# Nanobody side chains at the surface of a BrnT toxin

The target was a bacterial BrnT family toxin.

Target sequence: MVYKGRQITFEEACSTFFDDYAVTIEDIGHYDEQRLLTTGMSKDFRLLTVVWVESNDTFRLITAFEPTKDQQRRYEYAKRNS

Starting nanobody, numbered sequentially along the chain: QVQLVESGGALVQPGGSLRLSCAASGFTIRSAVLRWYRQAPGKEREWVAGMIVSFDFTSYEDSVKGRFTISRDDARNTVYLQMNSLKPEDTAVYYCNVKRLNTYWGQGTQVTVSS

Backbone model:
């Protein structure tokens, strides 16, 4: 599966969840579901932001893309302070 | 209330096998990214393996690839870590963890590999 933006495979997007330094925040403004943003290093050594949904009995991956400058700075800050 | 409980830690001889369990409550494991960590005395906690349960997507730290395998039992809401070909350097307290918006840890289970 290829996600929007640069050709990011489903497997690469999933790999970000195993980065120790990954940062997860709530994506405010999605009223019918709680969406989360995880910024983390992929298995292919690039930083990605992954949008996903957590619910009672599902995990659903929405999209993945290059992090914004703010997301990248947040990741770098958290990594330095870990 | 989210809770994770590890079990199955024991003393085993080098080359032996052991299966750890991570029983979850307060959420279903199908909604989770579940990770195994370990911490040896005097060392920092290190990531060992992880699973995105919905997708059966697994990942392993290089030193355990081919020896450790994650699996799951949805009916028991439990994730397992099968550890084969155990070495003394695998000695540690093993923790399972889920990271959602917040991070939740179990209390750990001791694995000791010694002759």
């Amino acid at each position: 599966m290829v996600y929007k933006g640069r050709q990011i495979t489903f497997e690469e997007a999933c790999s970000t969840f195993f980065d120790d330094y990954a940062v997860t925040i709530e994506d405010i403004g999605h009223y019918d579901e709680q969406r989360l943003l995880t910024t983390g290093m992929s298995k292919d050594f690039r930083l990605l932001t992954v949008v996903w949904v957590e619910s009672n009995d599902t995990f659903r991956l929405i999209t993945a893309f290059e992090p914004t400058k703010d997301q990248q700075r947040r990741y770098e800050y958290a990594k330095r302070n870990s | 209330q989210v809770q994770l409980v590890e079990s199955g830690g024991a003393l085993v001889q080098p080359g032996g096998s052991l299966r750890l369990s991570c029983a979850a409550s307060g959420f279903t494991i199908r909604s989770a990214v579940l990770r195994w960590y370990r911490q040896a005395p005097g060392k920092e906690r290190e990531w060992v393996a992880g699973m995105i349960v919905s997708f059966d997507f697994t990942s392993y730290e290089d030193s355990v690839k081919g020896r450790f395998t994650i699996s799951r039992d949805d009916a028991r809401n439990t994730v397992y870590l099968q550890m084969n070909s155990l070495k003394p350097e695998d000695t540690a307290v093993y923790y399972c963890n889920v990271k959602r918006l917040n991070t939740y840890w179990g209390q750990g289970t001791q694995v000791t590999v010694s002759s």

All structures and binding outcomes here are predictions from modelled interfaces, not measurements.

## The CDR1 and CDR3 sides of the interface

Round 1 modified the binder through T28→S and S31→H, and its predicted affinity fell sharply. In the template, the best design so far, both positions had rested against target D57, with binder S31 also touching target T58. The variant could not be placed reliably. Histidine may have been too bulky there, but the two effects could not be separated.

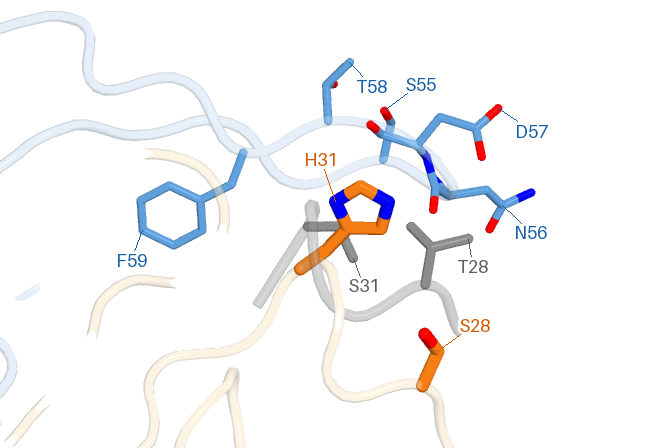
Binder S31→H and T28→S beside target S55 to F59, with old side chains gray, new ones orange and target residues blue. These views use one predicted model apiece and draw its polar contacts as dashes; the text goes by what most predictions agree on, which may be fewer bonds.

Applied to the template in round 2, N102→D was predicted to be binding-neutral. Neither side chain kept steady contact with the target, so the added negative charge in CDR3 had no evident partner. The template was retained.

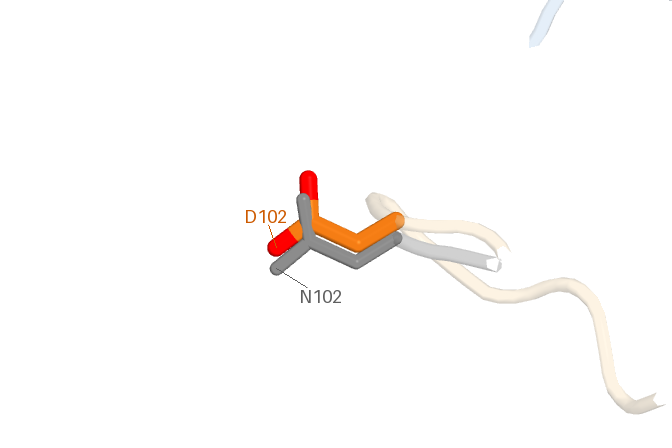
Binder N102→D, with no target residue close enough to be drawn.

The round 3 variant, carrying F57→I and L101→R, was a far weaker binder in the model. Binder F57 had covered helical target residues E11, C14 and F18, whereas isoleucine reached F10 and C14. Binder R101 traded leucine's contact with target I25 for a salt bridge to E26 and a hydrogen bond to Q34. Binder I52 gained target F18, but binder R35 lost it, and binder F55 lost target C14. The new polar bonds may have been poor compensation for disturbed packing on the helix.

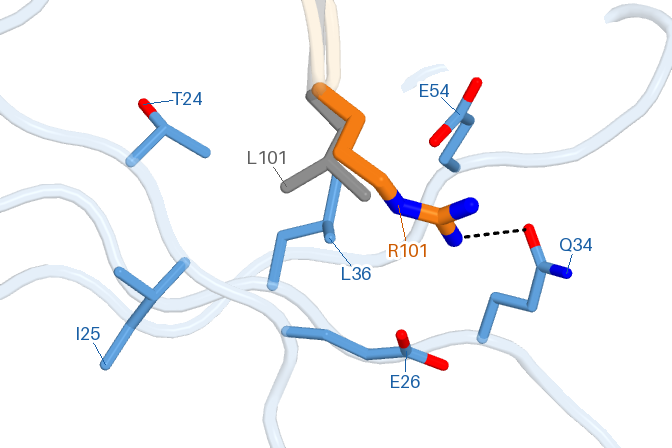
Binder L101→R among target T24, I25, E26, Q34, L36 and E54.

Following L101→I in round 4, predicted binding was essentially unaltered. Leucine had touched target I25, while isoleucine lay against target T24, E26 and L36. These strands seemed to accept either hydrophobic shape, and leucine stayed.

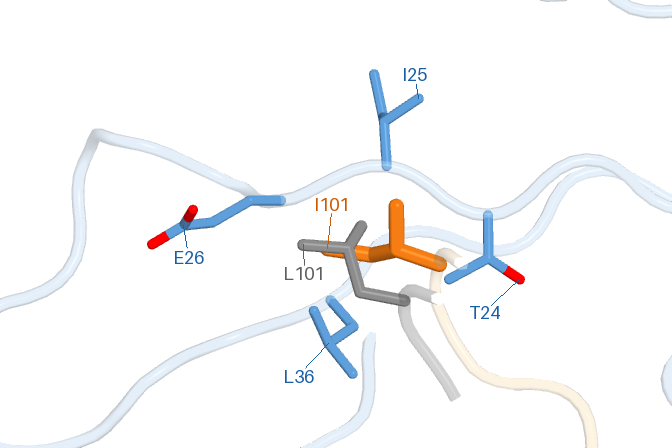
Binder L101→I beside target T24, I25, E26 and L36.

In round 5, R30→S with S59→L was neutral for computed binding. Binder R30 had only grazed target D57, T58 and F59, and serine formed a hydrogen bond to the D57 backbone. At binder position 59, leucine kept serine's contact with target F18 and added S15 and K43. The extra contacts brought no net benefit, and neither replacement was kept.

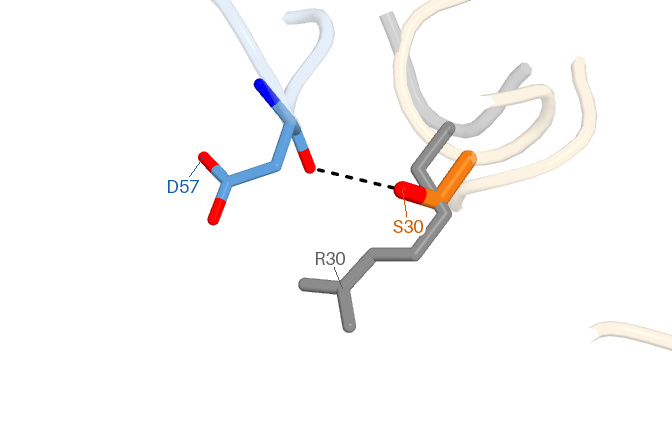
Binder R30→S near target D57.

## CDR2 and its neighbors at the target helix

For S31→N and G50→K in round 6, the prediction was greatly weakened binding. Binder S31 had sat against target D57 and T58, and binder G50 had just brushed target F18. No dependable pose emerged. Putting a long, charged side chain where glycine had none was a plausible cause, although the asparagine may have contributed.

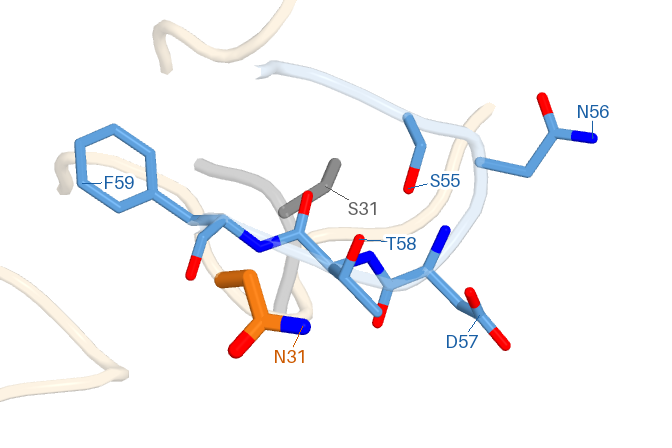
Binder S31→N, laid onto the earlier design's pose, beside target S55 to F59.

Round 7 changed the binder through G50→N alone, and its modelled affinity dropped steeply. Asparagine pressed against target F18, which glycine had scarcely reached. Binder I52 also gained that ring, and binder K99 gained a hydrogen bond to the target D20 backbone, but binder R35 and W47 both lost F18. Glycine probably left the room that F18 needed to settle among its other partners.

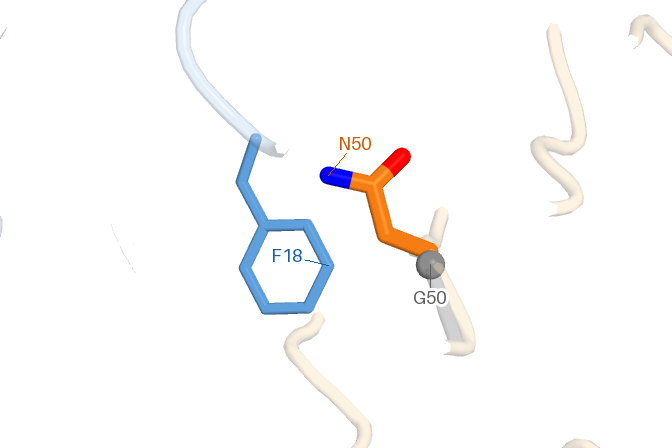
Binder G50→N next to target F18.

Introduced in round 8, I52→L and R100→Y strongly disfavored predicted binding. Binder I52 had nestled against target C14, F17 and F59, and binder R100 had formed a salt bridge with target E54. The variant's position on the target was uncertain. Tyrosine could not supply arginine's charge, and leucine branches differently from isoleucine, so either might have been responsible.

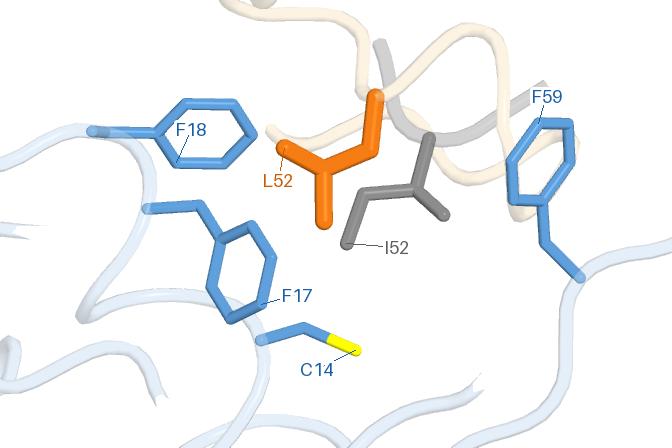
Binder I52→L among target C14, F17, F18 and F59.

With T28→Y and G50→W, the round 9 variant was expected to be a much weaker binder. Large rings replaced a threonine touching target D57 and the glycine beside target F18, and the model gave no trustworthy arrangement. Crowding at binder position 50 would fit the lysine and asparagine results too, though tyrosine's share remained unknown.

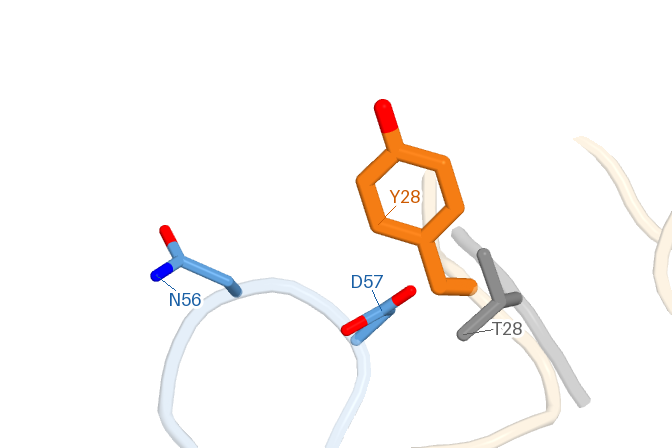
Binder T28→Y near target N56 and D57.

After S59→I in round 10, predicted binding was enhanced. Serine had touched target F18, while isoleucine touched both F18 and S15, and binder I52 also came into contact with F18. A compact hydrophobic side chain probably enclosed the target ring better. Leucine had reached the same residues without a gain, so isoleucine's branching near the backbone may have mattered, though leucine had been paired with R30→S. This variant became the template.

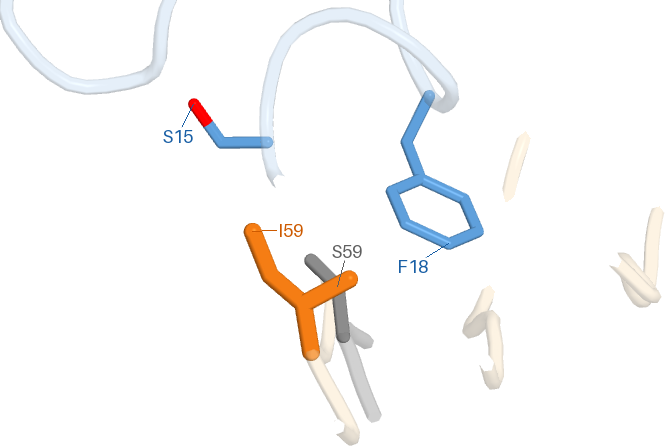
Binder S59→I beside target S15 and F18.

In round 11, F57→G was highly unfavorable for modelled binding. The binder's ring had spanned target E11, C14 and F18, and without it no reliable complex was obtained. This single replacement suggested that the ring was a major support, although glycine may also have loosened CDR2.

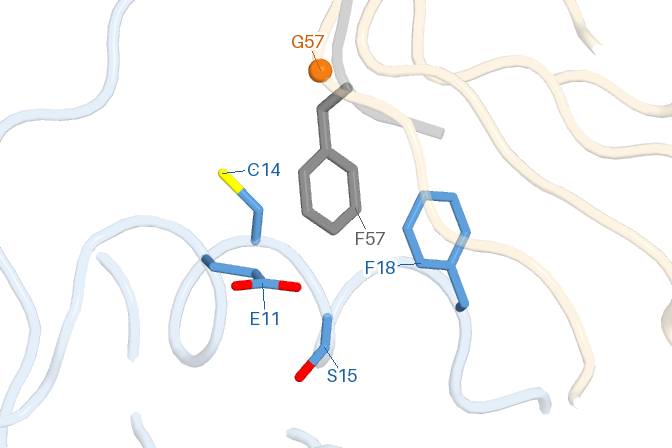
Binder F57→G facing target E11, C14, S15 and F18.

Round 12 paired F57→K with I59→N, and predicted binding was greatly weakened relative to the template. Binder K57 lay along target F10, E11 and C14 and formed a salt bridge with E11, but missed F18. Binder N59 kept target F18 and lost S15. Binder I52 gained target F17, while binder V33 and R35 lost target F18, and binder S31 lost target D57. As in round 3, a new salt bridge apparently could not offset poorer coverage of F18.

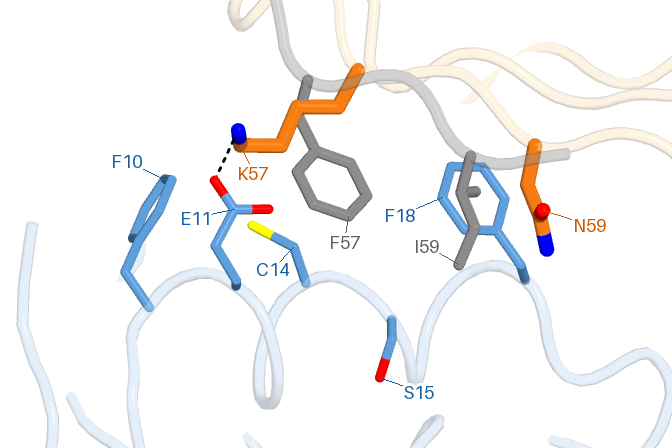
Binder F57→K and I59→N with target F10, E11, C14, S15 and F18.

## The end of CDR3 and the target's aromatic surface

In round 13 the binder was modified through N102→D and T103→Q, and its predicted affinity rose. Neither position held steady contact with the target before or after. Elsewhere, binder I52 gained target F17, and binder L101 gained target L36. Since N102→D alone had been neutral on an earlier template, glutamine or the combination may have adjusted the loop, but the contacts did not establish how. Both replacements were carried forward.

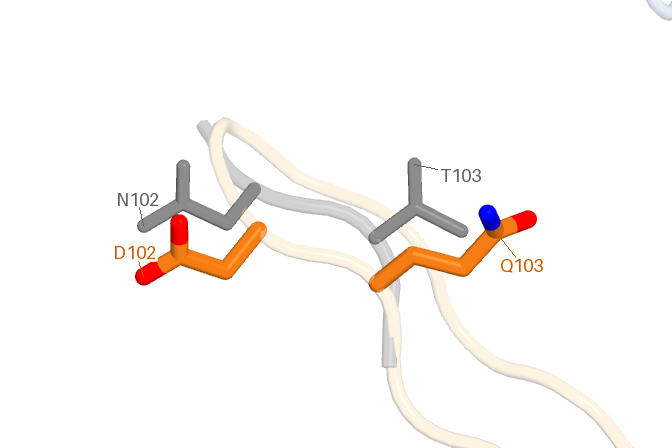
Binder N102→D and T103→Q, with no target residue close enough to be drawn.

Applied to this template in round 14, R35→V heavily disfavored computed binding. Valine still touched target F18, as arginine had. However, binder W47 lost target F18, binder I52 lost target F17, and binder I59 lost target S15. Arginine's long side chain may have seated the helix in a way that short, branched valine could not.

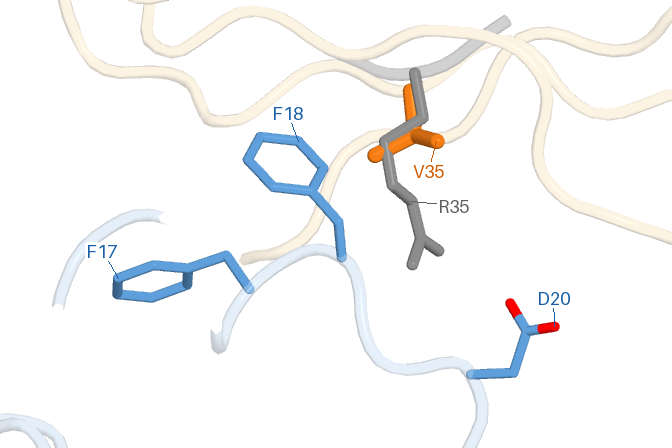
Binder R35→V near target F17, F18 and D20.

The round 15 variant, with F55→N and F57→L, was predicted to bind far more weakly. Binder F55 had contacted target F10, C14, F59, R60 and L61, and binder F57 had covered target E11, C14, S15 and F18. With both rings gone, the pose could not be determined with confidence. The smaller side chains probably left too much of this largely nonpolar surface uncovered.

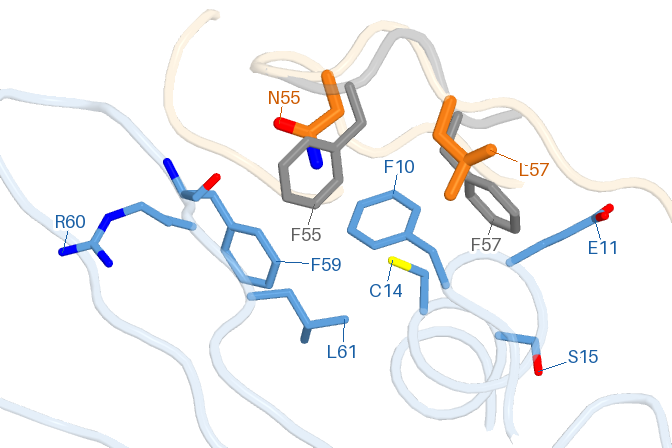
Binder F55→N and F57→L with target F10, E11, C14, S15, F59, R60 and L61.

Following R35→M in round 16, modelled binding was reduced, though less severely than with valine. Methionine preserved the contact with target F18. Yet binder I52 lost target F17, binder F55 lost target L61, and binder S54 lost its hydrogen bond to the target F59 backbone. Length seemed to recover part of arginine's contribution, with the rest perhaps depending on its charged tip. Arginine stayed.

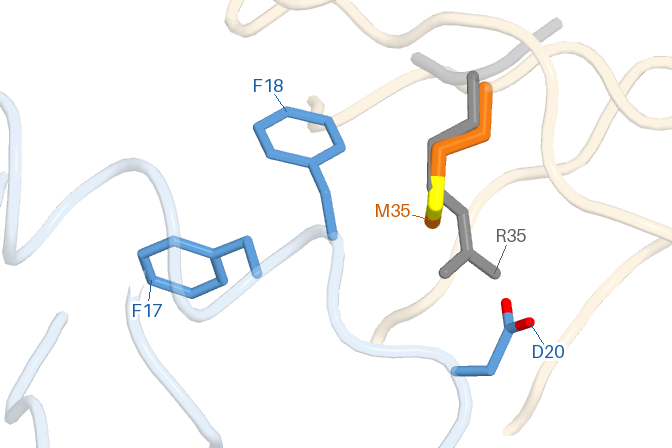
Binder R35→M near target F17, F18 and D20.

In round 17, F55→Y with I59→V was favorable for predicted binding. Binder Y55 kept target F10, F59 and L61, gave up C14 and R60, and added a hydrogen bond to the L61 backbone. Binder V59 retained target F18 but not S15, and binder I52 lost target F17. New backbone-to-backbone hydrogen bonds joined binder R30 to target F59 and binder S31 to target D57. Tyrosine's hydroxyl may have anchored the ring along this strand, although its effect was not separated from valine's. Both replacements were kept.

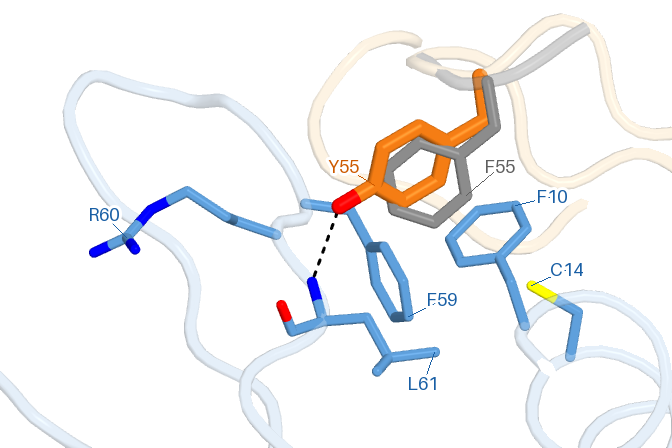
Binder F55→Y among target F10, C14, F59, R60 and L61.

## The interface as a whole

The round 17 design was the best overall, with a confidently modelled interface and far better predicted binding than the start. Its net replacements were F55→Y, S59→V, N102→D and T103→Q.

Final sequence: QVQLVESGGALVQPGGSLRLSCAASGFTIRSAVLRWYRQAPGKEREWVAGMIVSYDFTVYEDSVKGRFTISRDDARNTVYLQMNSLKPEDTAVYYCNVKRLDQYWGQGTQVTVSS

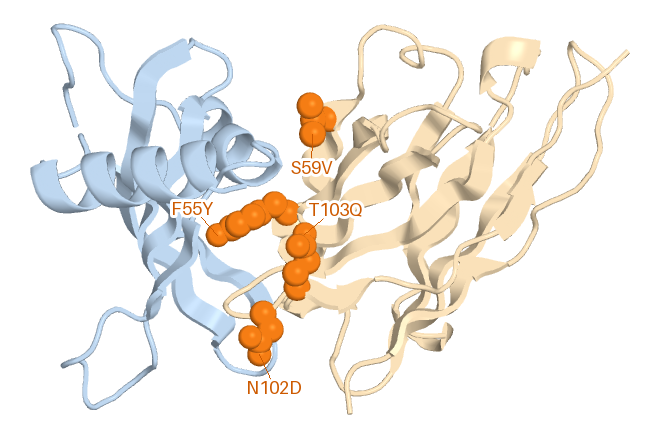
The final complex, with the target pale blue, the binder pale orange and side chains that differ from the start as orange spheres.

The predictions favored, above all, a close enclosure of target F18 by binder V33, R35, W47, I52, F57 and V59. This meant an aromatic ring at binder position 57, arginine at 35, a compact branched hydrophobic residue at 59, and glycine leaving space at 50. Near target F10, F59 and L61, they favored a ring at binder position 55, with tyrosine also able to bond to the backbone.

Around that core, the favored design paired binder R30, S31 and S54 with the target backbone at D57 and F59. Binder Y37 and K99 hydrogen-bonded to target D20 and the A22 backbone, respectively, and binder R100 formed a salt bridge with target E54. Leucine and isoleucine served equally at binder position 101, while D102 and Q103 appeared to help indirectly as a pair.

The predictions argued against filling binder position 50, replacing R35 with valine or methionine, or removing the CDR2 rings. Above any added salt bridge, they favored keeping the packing around target F18 intact.